# A minibinder for a DUF4174 domain-containing protein

The target is a DUF4174 domain-containing protein from Rhodobacterales.

Target sequence: MKHVLSLVFTSFIATMSMAQAAVEGADDPIILSDEVVDLDDFLWSKRPVLIFADSPNDPRFIEQMGYITERLSVLEERDVVVITDTDPGQQRDLRRKLRPRGFTLVLVGKDGVIYLRKPVPWQVREITRTIDKLPVRQQELRDRRPGGS

Starting binder sequence: SITKEEAAEIYLKKFEEMLKDPKVSKGQKNLMKYAIRYAKKFLETGKPKYIRYLFDSAYYIYVLGGDKEAVKELIEKYVEPVLN

Structure prediction before any mutation:
Amino acid sequence: MKHVLSLVFTSFIATMSMAQAAVEGADDPIILSDEVVDLDDFLWSKRPVLIFADSPNDPRFIEQMGYITERLSVLEERDVVVITDTDPGQQRDLRRKLRPRGFTLVLVGKDGVIYLRKPVPWQVREITRTIDKLPVRQQELRDRRPGGS
Amino acid sequence: SITKEEAAEIYLKKFEEMLKDPKVSKGQKNLMKYAIRYAKKFLETGKPKYIRYLFDSAYYIYVLGGDKEAVKELIEKYVEPVLN
Repeated sequence: MKHVLSLVFTSFIATMSMAQAAVEGADDPIILSDEVVDLDDFLWSKRPVLIFADSPNDPRFIEQMGYITERLSVLEERDVVVITDTDPGQQRDLRRKLRPRGFTLVLVGKDGVIYLRKPVPWQVREITRTIDKLPVRQQELRDRRPGGS
Repeated sequence: SITKEEAAEIYLKKFEEMLKDPKVSKGQKNLMKYAIRYAKKFLETGKPKYIRYLFDSAYYIYVLGGDKEAVKELIEKYVEPVLN
């Protein structure tokens, strides 16, 4: 019976993720797990932060998700979506495209370009610093100010 | 068995209670706030994506530690019957 929890929960999540539609607007999720994801669906809308690990028990994955969940609102304000893949045996398309080895953190800009690729956890502050230096982000901030150009 | 609506109501009440528990970590509490929002949106709209987002949030609350037994108990008591 106790082993059923992990199997049933994992199966339910995997089944639900296969049915998920494209992410939009205020009802967008902040974290997607174990999902068939097309990064082109996020172009000019979201900044994917991809987190690869060999298992959900990888200490680096747990550390990174701890940092992320402590600062979710800061990431959401920058249109970040966190996408995790902790099962290399599933061979999802993102793994084939990005070819991570072990723990890997990737930041993709709204333009679809990779701006970070790191083999160790990073603090959210470092991720947002990288985002805030990007031309697309700087233009977003200009557009918010009265009289901006 | 428990319907998805009943599970969402149970999760909503349980996470609201757990937000008051000092043993629950800040990261877990932040996720519980999102889970509560998704549960409410599911109950209001019936859209399947919101129950998925609720269950994803519960999964990460479990993975991140803190009071793993409280989240594990919630999953065993209320999610497994809905899935069976």

All structures and outcomes described here are computational predictions about the interface, not measurements.

## Round 1: L64K

Set against the starting design, the first incumbent, L64K is predicted to bind worse. The binder's L64, on helix 3, rests against target M65 and T69. With lysine there, the binder cannot be placed reliably on the target. A likely reason is the cost of pressing a charged group into a largely nonpolar contact. Leucine stays.

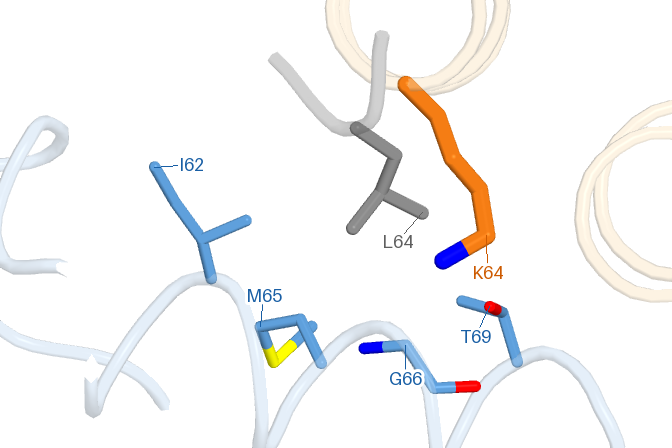
L64K overlaid on the earlier pose, with the old side chain in gray, the new one in orange, and target I62, M65, G66 and T69 in blue. Each close-up shows one of several predicted models, with close polar atoms joined by dashes; the text counts only contacts that most of the models share.

## Round 2: Y60F

Relative to the incumbent, Y60F is expected to bind far better. Tyrosine at this helix 3 position lies against target I31, S33 and M65 and hydrogen-bonds to T84. Phenylalanine keeps that packing, trades the hydrogen bond for close contact with T84, and also meets target F61. The site appears to prefer a plain ring, perhaps because burying the hydroxyl costs more than its bond repays.

The binder also resettles: its L31 reaches target I31, its Y38 hydrogen-bonds to the backbone of target D28 and I30, and its F55 leaves target F12. Y60F is carried forward.

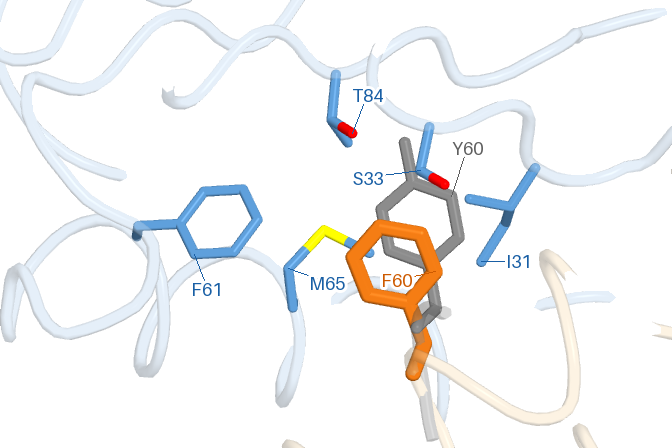
Y60F among target I31, S33, F61, M65 and T84, with the old binder overlaid on the new pose.

## Round 3: Y53I

The predicted affinity of the Y53I variant sinks far below the incumbent's. Binder Y53, on helix 3, covers target P29 and L32, whereas the isoleucine variant has no dependable bound arrangement. Aromatic faces pair well with proline rings, and a shorter, branched side chain probably cannot supply the same surface. The edit is dropped.

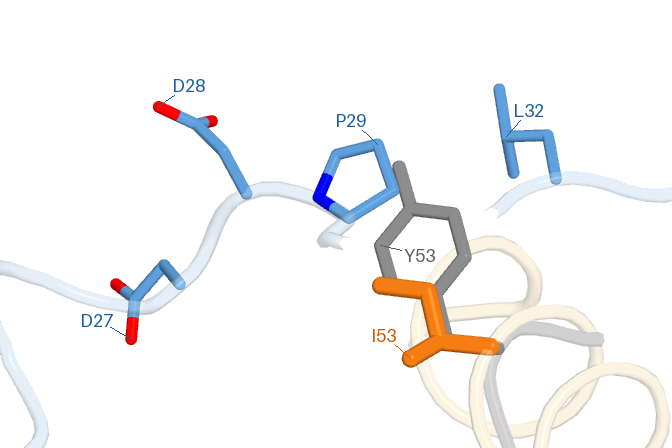
Y53I overlaid on the earlier pose, beside target D27, D28, P29 and L32.

## Round 4: R37L

The change to R37L loosens the binder's modelled hold. Arginine on helix 2 forms a salt bridge with target E76, while leucine finds no lasting partner. The binder moves, and its L31 parts from target I31. Losing the charge pair is the simplest explanation, and arginine is retained.

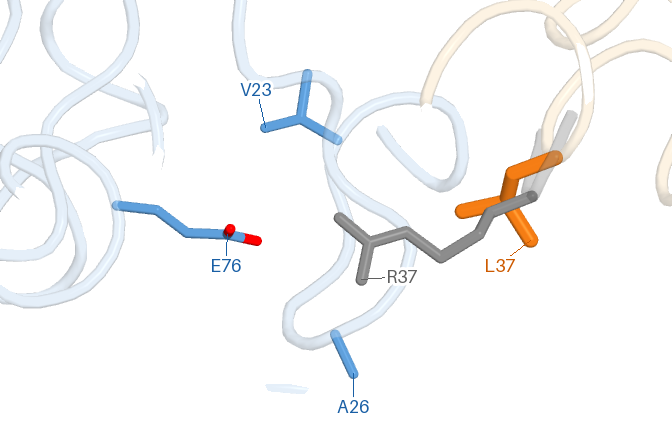
R37L with target V23, A26 and E76.

## Round 5: R52L

The R52L variant is computed to be a weaker binder than the incumbent. This helix 3 position exchanges a salt bridge with target E35 for nonpolar contact with target M16. As the pose adjusts, binder L31 loses target I31, binder F60 loses target F61, and binder Y38 gives up its bond to the backbone of target D28. The new contact apparently does not cover these losses, so R52 remains.

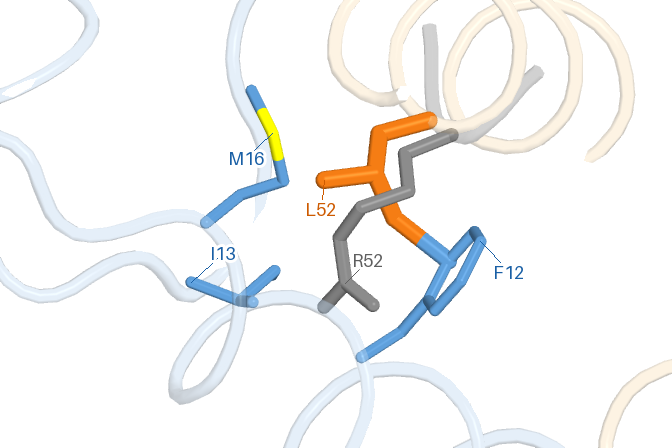
R52L near target F12, I13 and M16, with the old binder overlaid on the new pose.

## Round 6: E16D+G27N

Set against the incumbent, E16D+G27N comes out worse in predicted binding. Binder position 16, on helix 1, has no stable target contact in either form. On helix 2, G27 only grazes target T69 and E70; asparagine presses against both and hydrogen-bonds to T69 and the backbone of target G66. In the altered pose, binder K49 pairs with target E24, but binder L64 leaves target M65.

The polar gains may not offset the lost nonpolar packing, although the effects of the two edits cannot be separated. Neither is kept.

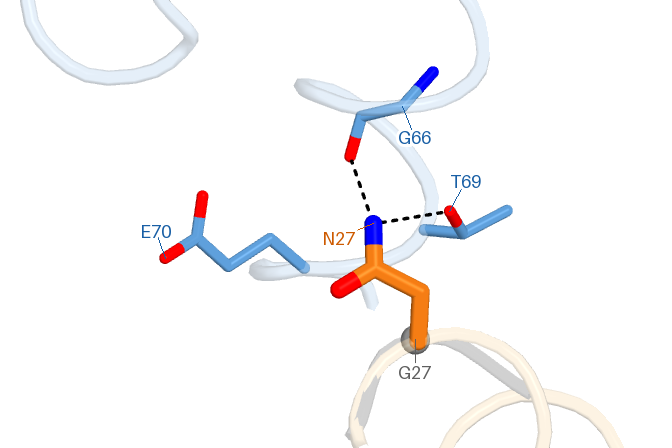
G27N beside target G66, T69 and E70, with the old binder overlaid on the new pose.

## Round 7: R37Y

Relative to the incumbent, R37Y is predicted to bind far worse. The salt bridge to target E76 disappears, and tyrosine instead lies against target D27 and hydrogen-bonds to it. The binder shifts, separating its L31 from target I31 and its Y38 from the backbone of target I30. Together with R37L, this suggests that position 37 benefits from a long, positive side chain. Arginine again stays.

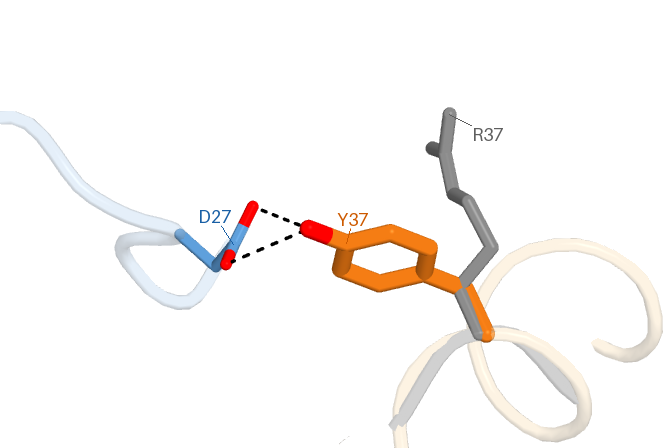
R37Y and target D27, with the old binder overlaid on the new pose.

## Round 8: Y59F

The computed affinity of Y59F falls well below the incumbent's. Binder Y59, on helix 3, lightly brushes target S33, P56 and T86, while phenylalanine settles onto P56. The pose changes, costing binder L31 its contact with target I31 and binder Y38 its bond to the backbone of target I30. The local contacts do not explain so large a penalty. The substitution that helps at position 60 is thus rejected one residue away.

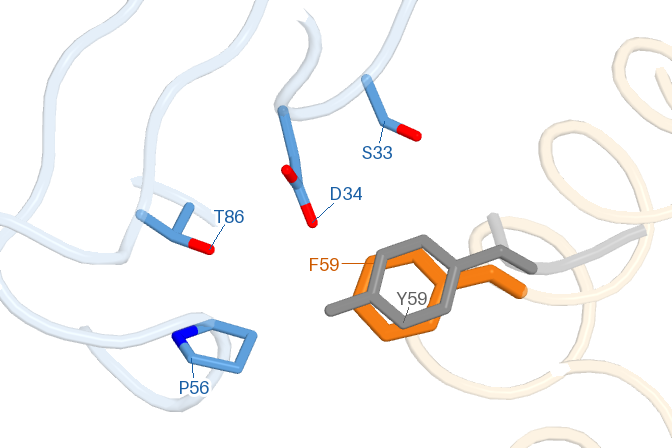
Y59F with target S33, D34, P56 and T86.

## Round 9: K26N

With K26N, the binder's predicted grip is looser. Lysine on helix 2 only skims target E70, whereas asparagine packs against it and forms a hydrogen bond. The backbone of binder G27 also bonds to target E70, and binder K49 meets target E24. These gains do not account for the result, though removing a positive charge near a glutamate may play a part. Lysine is retained.

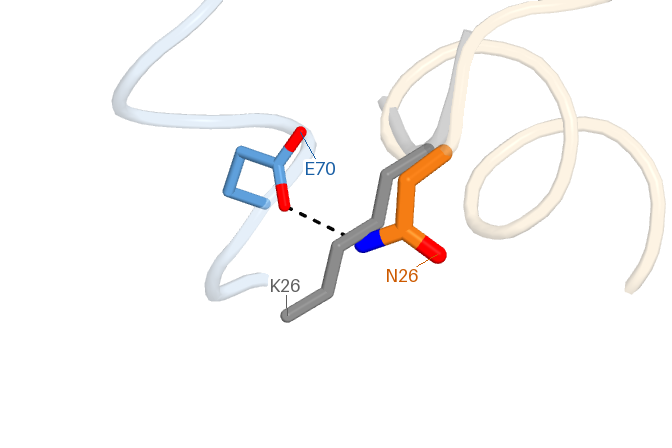
K26N and target E70, with the old binder overlaid on the new pose.

## Round 10: S1G

The S1G variant is modelled as a weaker binder than the incumbent. Neither residue, in the loop at the binder's amino terminus, keeps contact with the target. The pose nevertheless moves, drawing binder L31 away from target I31 and binder F60 away from target F61. Why this edit should do so is unclear. It is discarded.

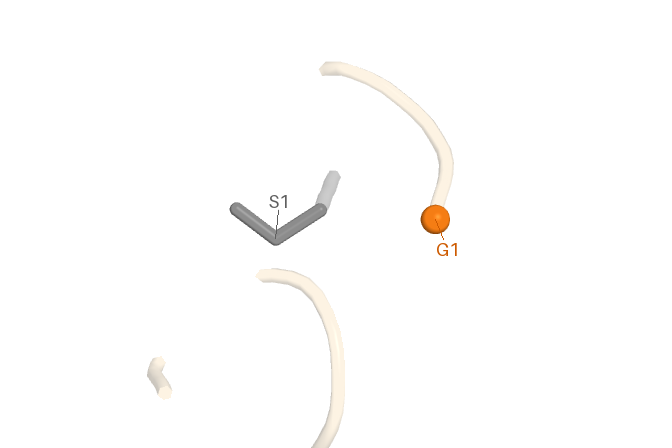
S1G, with no target residue near enough to be drawn.

## Round 11: E9Q+N30P

Compared with the incumbent, E9Q+N30P is far worse in computed binding. Binder E9, on helix 1, has no regular target partner, but N30, on helix 2, hydrogen-bonds to the backbone of target T69 and E70. The variant yields no trustworthy complex. Proline lacks asparagine's amide and tends to disrupt helices, making it the likelier cause, although it is not tested alone. Both edits are dropped.

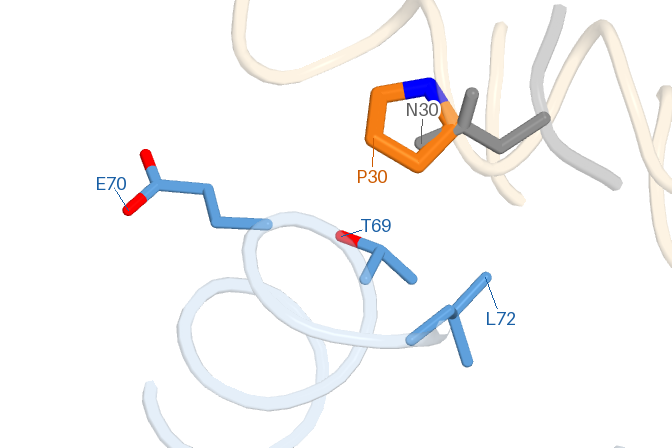
N30P with target T69, E70 and L72.

## Round 12: Y38V

Relative to the incumbent, Y38V is expected to bind much more weakly. From helix 2, tyrosine hydrogen-bonds to the backbone of target loop residues D28 and I30. Valine, short and nonpolar, makes no persistent contact. The binder repositions, and although its Y53 gains target D28, its L31 loses target I31 and its Y34 loses both packing with target L72 and a bond to target E76. Y38 seems to steady its neighbours as well as gripping the loop, and it stays.

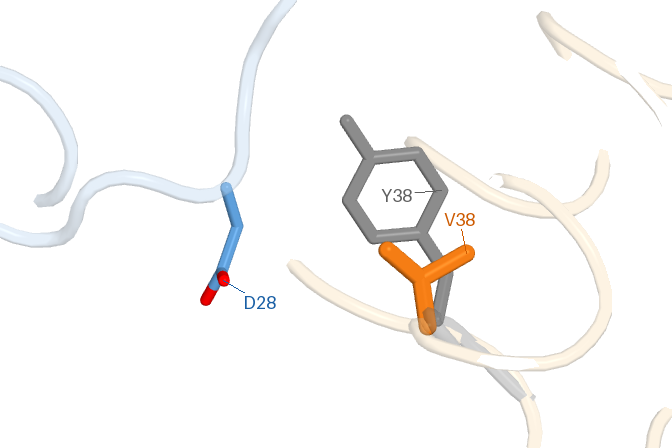
Y38V and target D28, with the old binder overlaid on the new pose.

## Round 13: L31Y+Y53W

The modelled affinity of L31Y+Y53W drops far below the incumbent's. Before the edits, binder L31 on helix 2 fits against target I31 and L72, and binder Y53 against target P29 and L32. With both enlarged, no reliable pose emerges. Crowding is plausible, but either edit could be responsible, and neither is carried forward.

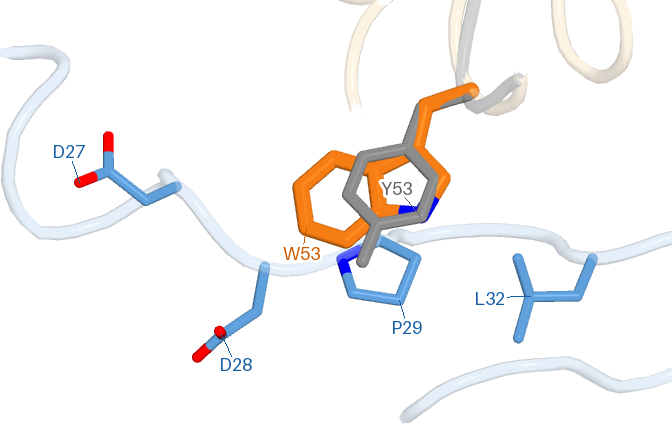
Y53W overlaid on the earlier pose, beside target D27, D28, P29 and L32.

## Round 14: E6D+Y53T

E6D+Y53T greatly loosens the predicted hold. Binder E6, on helix 1, makes no consistent target contact, while Y53T removes the ring that covers target P29 and L32. The variant's placement is uncertain. The resemblance to Y53I points toward the lost ring, though E6D cannot be excluded. The incumbent stands.

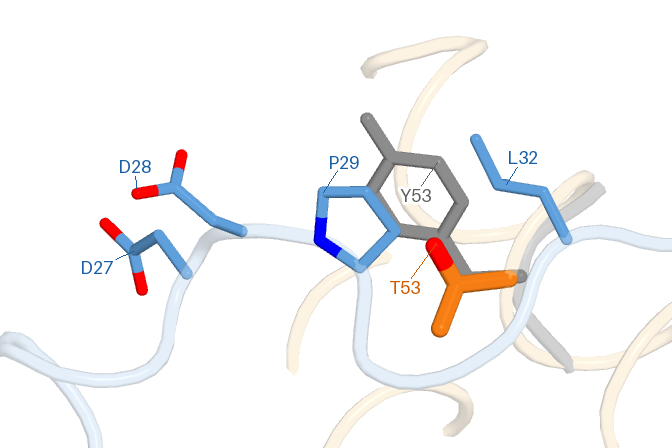
Y53T overlaid on the earlier pose, beside target D27, D28, P29 and L32.

## Round 15: S57N+V63L

The S57N+V63L variant is predicted to be a stronger binder than the incumbent. Both edits lie on helix 3. Binder S57 has no settled target contact, and asparagine just reaches target I30 and I31. Binder V63 scarcely meets target I62, whereas the longer leucine sits against both I62 and target P56.

Fuller nonpolar packing is a reasonable explanation, but neither edit can take sole credit. Binder L31 loses target I31 here too, so that contact is evidently not essential. Both edits join Y60F in the incumbent.

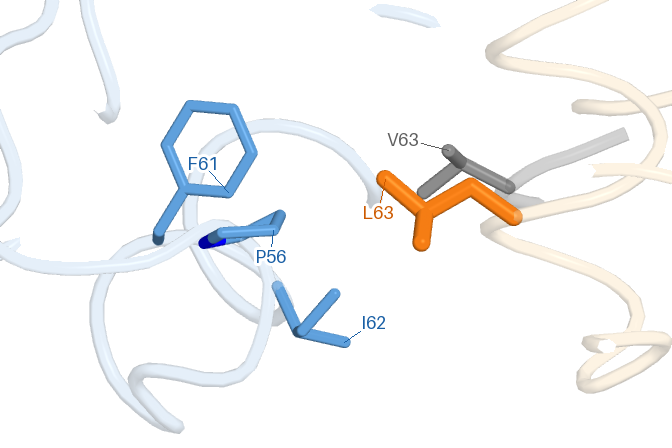
V63L with target P56, F61 and I62.

## Round 16: I61V

Against the new incumbent, I61V is far better in predicted binding. Neither side chain at this helix 3 position holds a target contact. The pose shifts so that binder Y38 lies against target D28, while binder Y50 loses its hydrogen bond to target D27 and binder Y59 its packing with target S33. A side chain smaller by one carbon may let the binder's helices settle differently, but the contacts do not explain the size of the gain. The edit is kept.

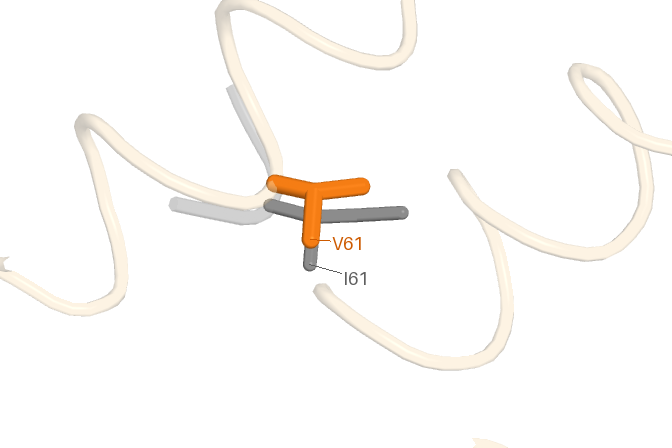
I61V, with no target residue near enough to be drawn.

## The resulting design

The best design overall is S57N+Y60F+I61V+V63L. It is predicted to bind far better than the start, and its interface is modelled with confidence.

Final binder sequence: SITKEEAAEIYLKKFEEMLKDPKVSKGQKNLMKYAIRYAKKFLETGKPKYIRYLFDNAYFVYLLGGDKEAVKELIEKYVEPVLN

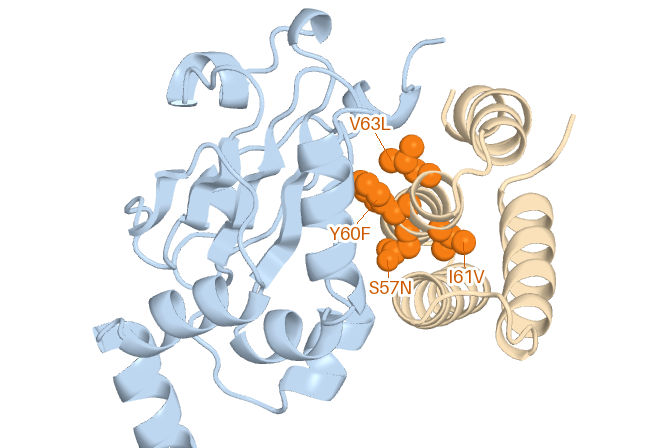
The final complex, with the target in pale blue, the binder in pale orange, and side chains that differ from the start as orange spheres.

## What the target wants from a binder

On binder helix 3, the predictions favor nonpolar side chains facing target I31, P56, F61, I62 and M65: phenylalanine at 60, leucine at 64, and leucine at 63, the last tested only alongside asparagine at 57. They also favor tyrosine at 53 over target P29 and L32, tyrosine over phenylalanine at 59, and valine over isoleucine at 61, which seems to act indirectly.

On binder helix 2, they favor side chains that hydrogen-bond to the target's backbone, namely Y38 and probably N30, with L31 and Y34 resting against target L72. Arginine is preferred at binder position 52, opposite target E35, and at 37, although the latter's salt bridge to target E76 is not among the final design's main contacts.

The predictions argue against placing lysine at binder position 64, neutralizing either arginine, or shrinking the tyrosines at 38 and 53. Paired edits also cast doubt on proline at 30 and on enlarging 31 and 53 together. New hydrogen bonds from positions 26 and 27 appear only in variants predicted to bind worse, so an added contact is best judged by its effect on the whole interface.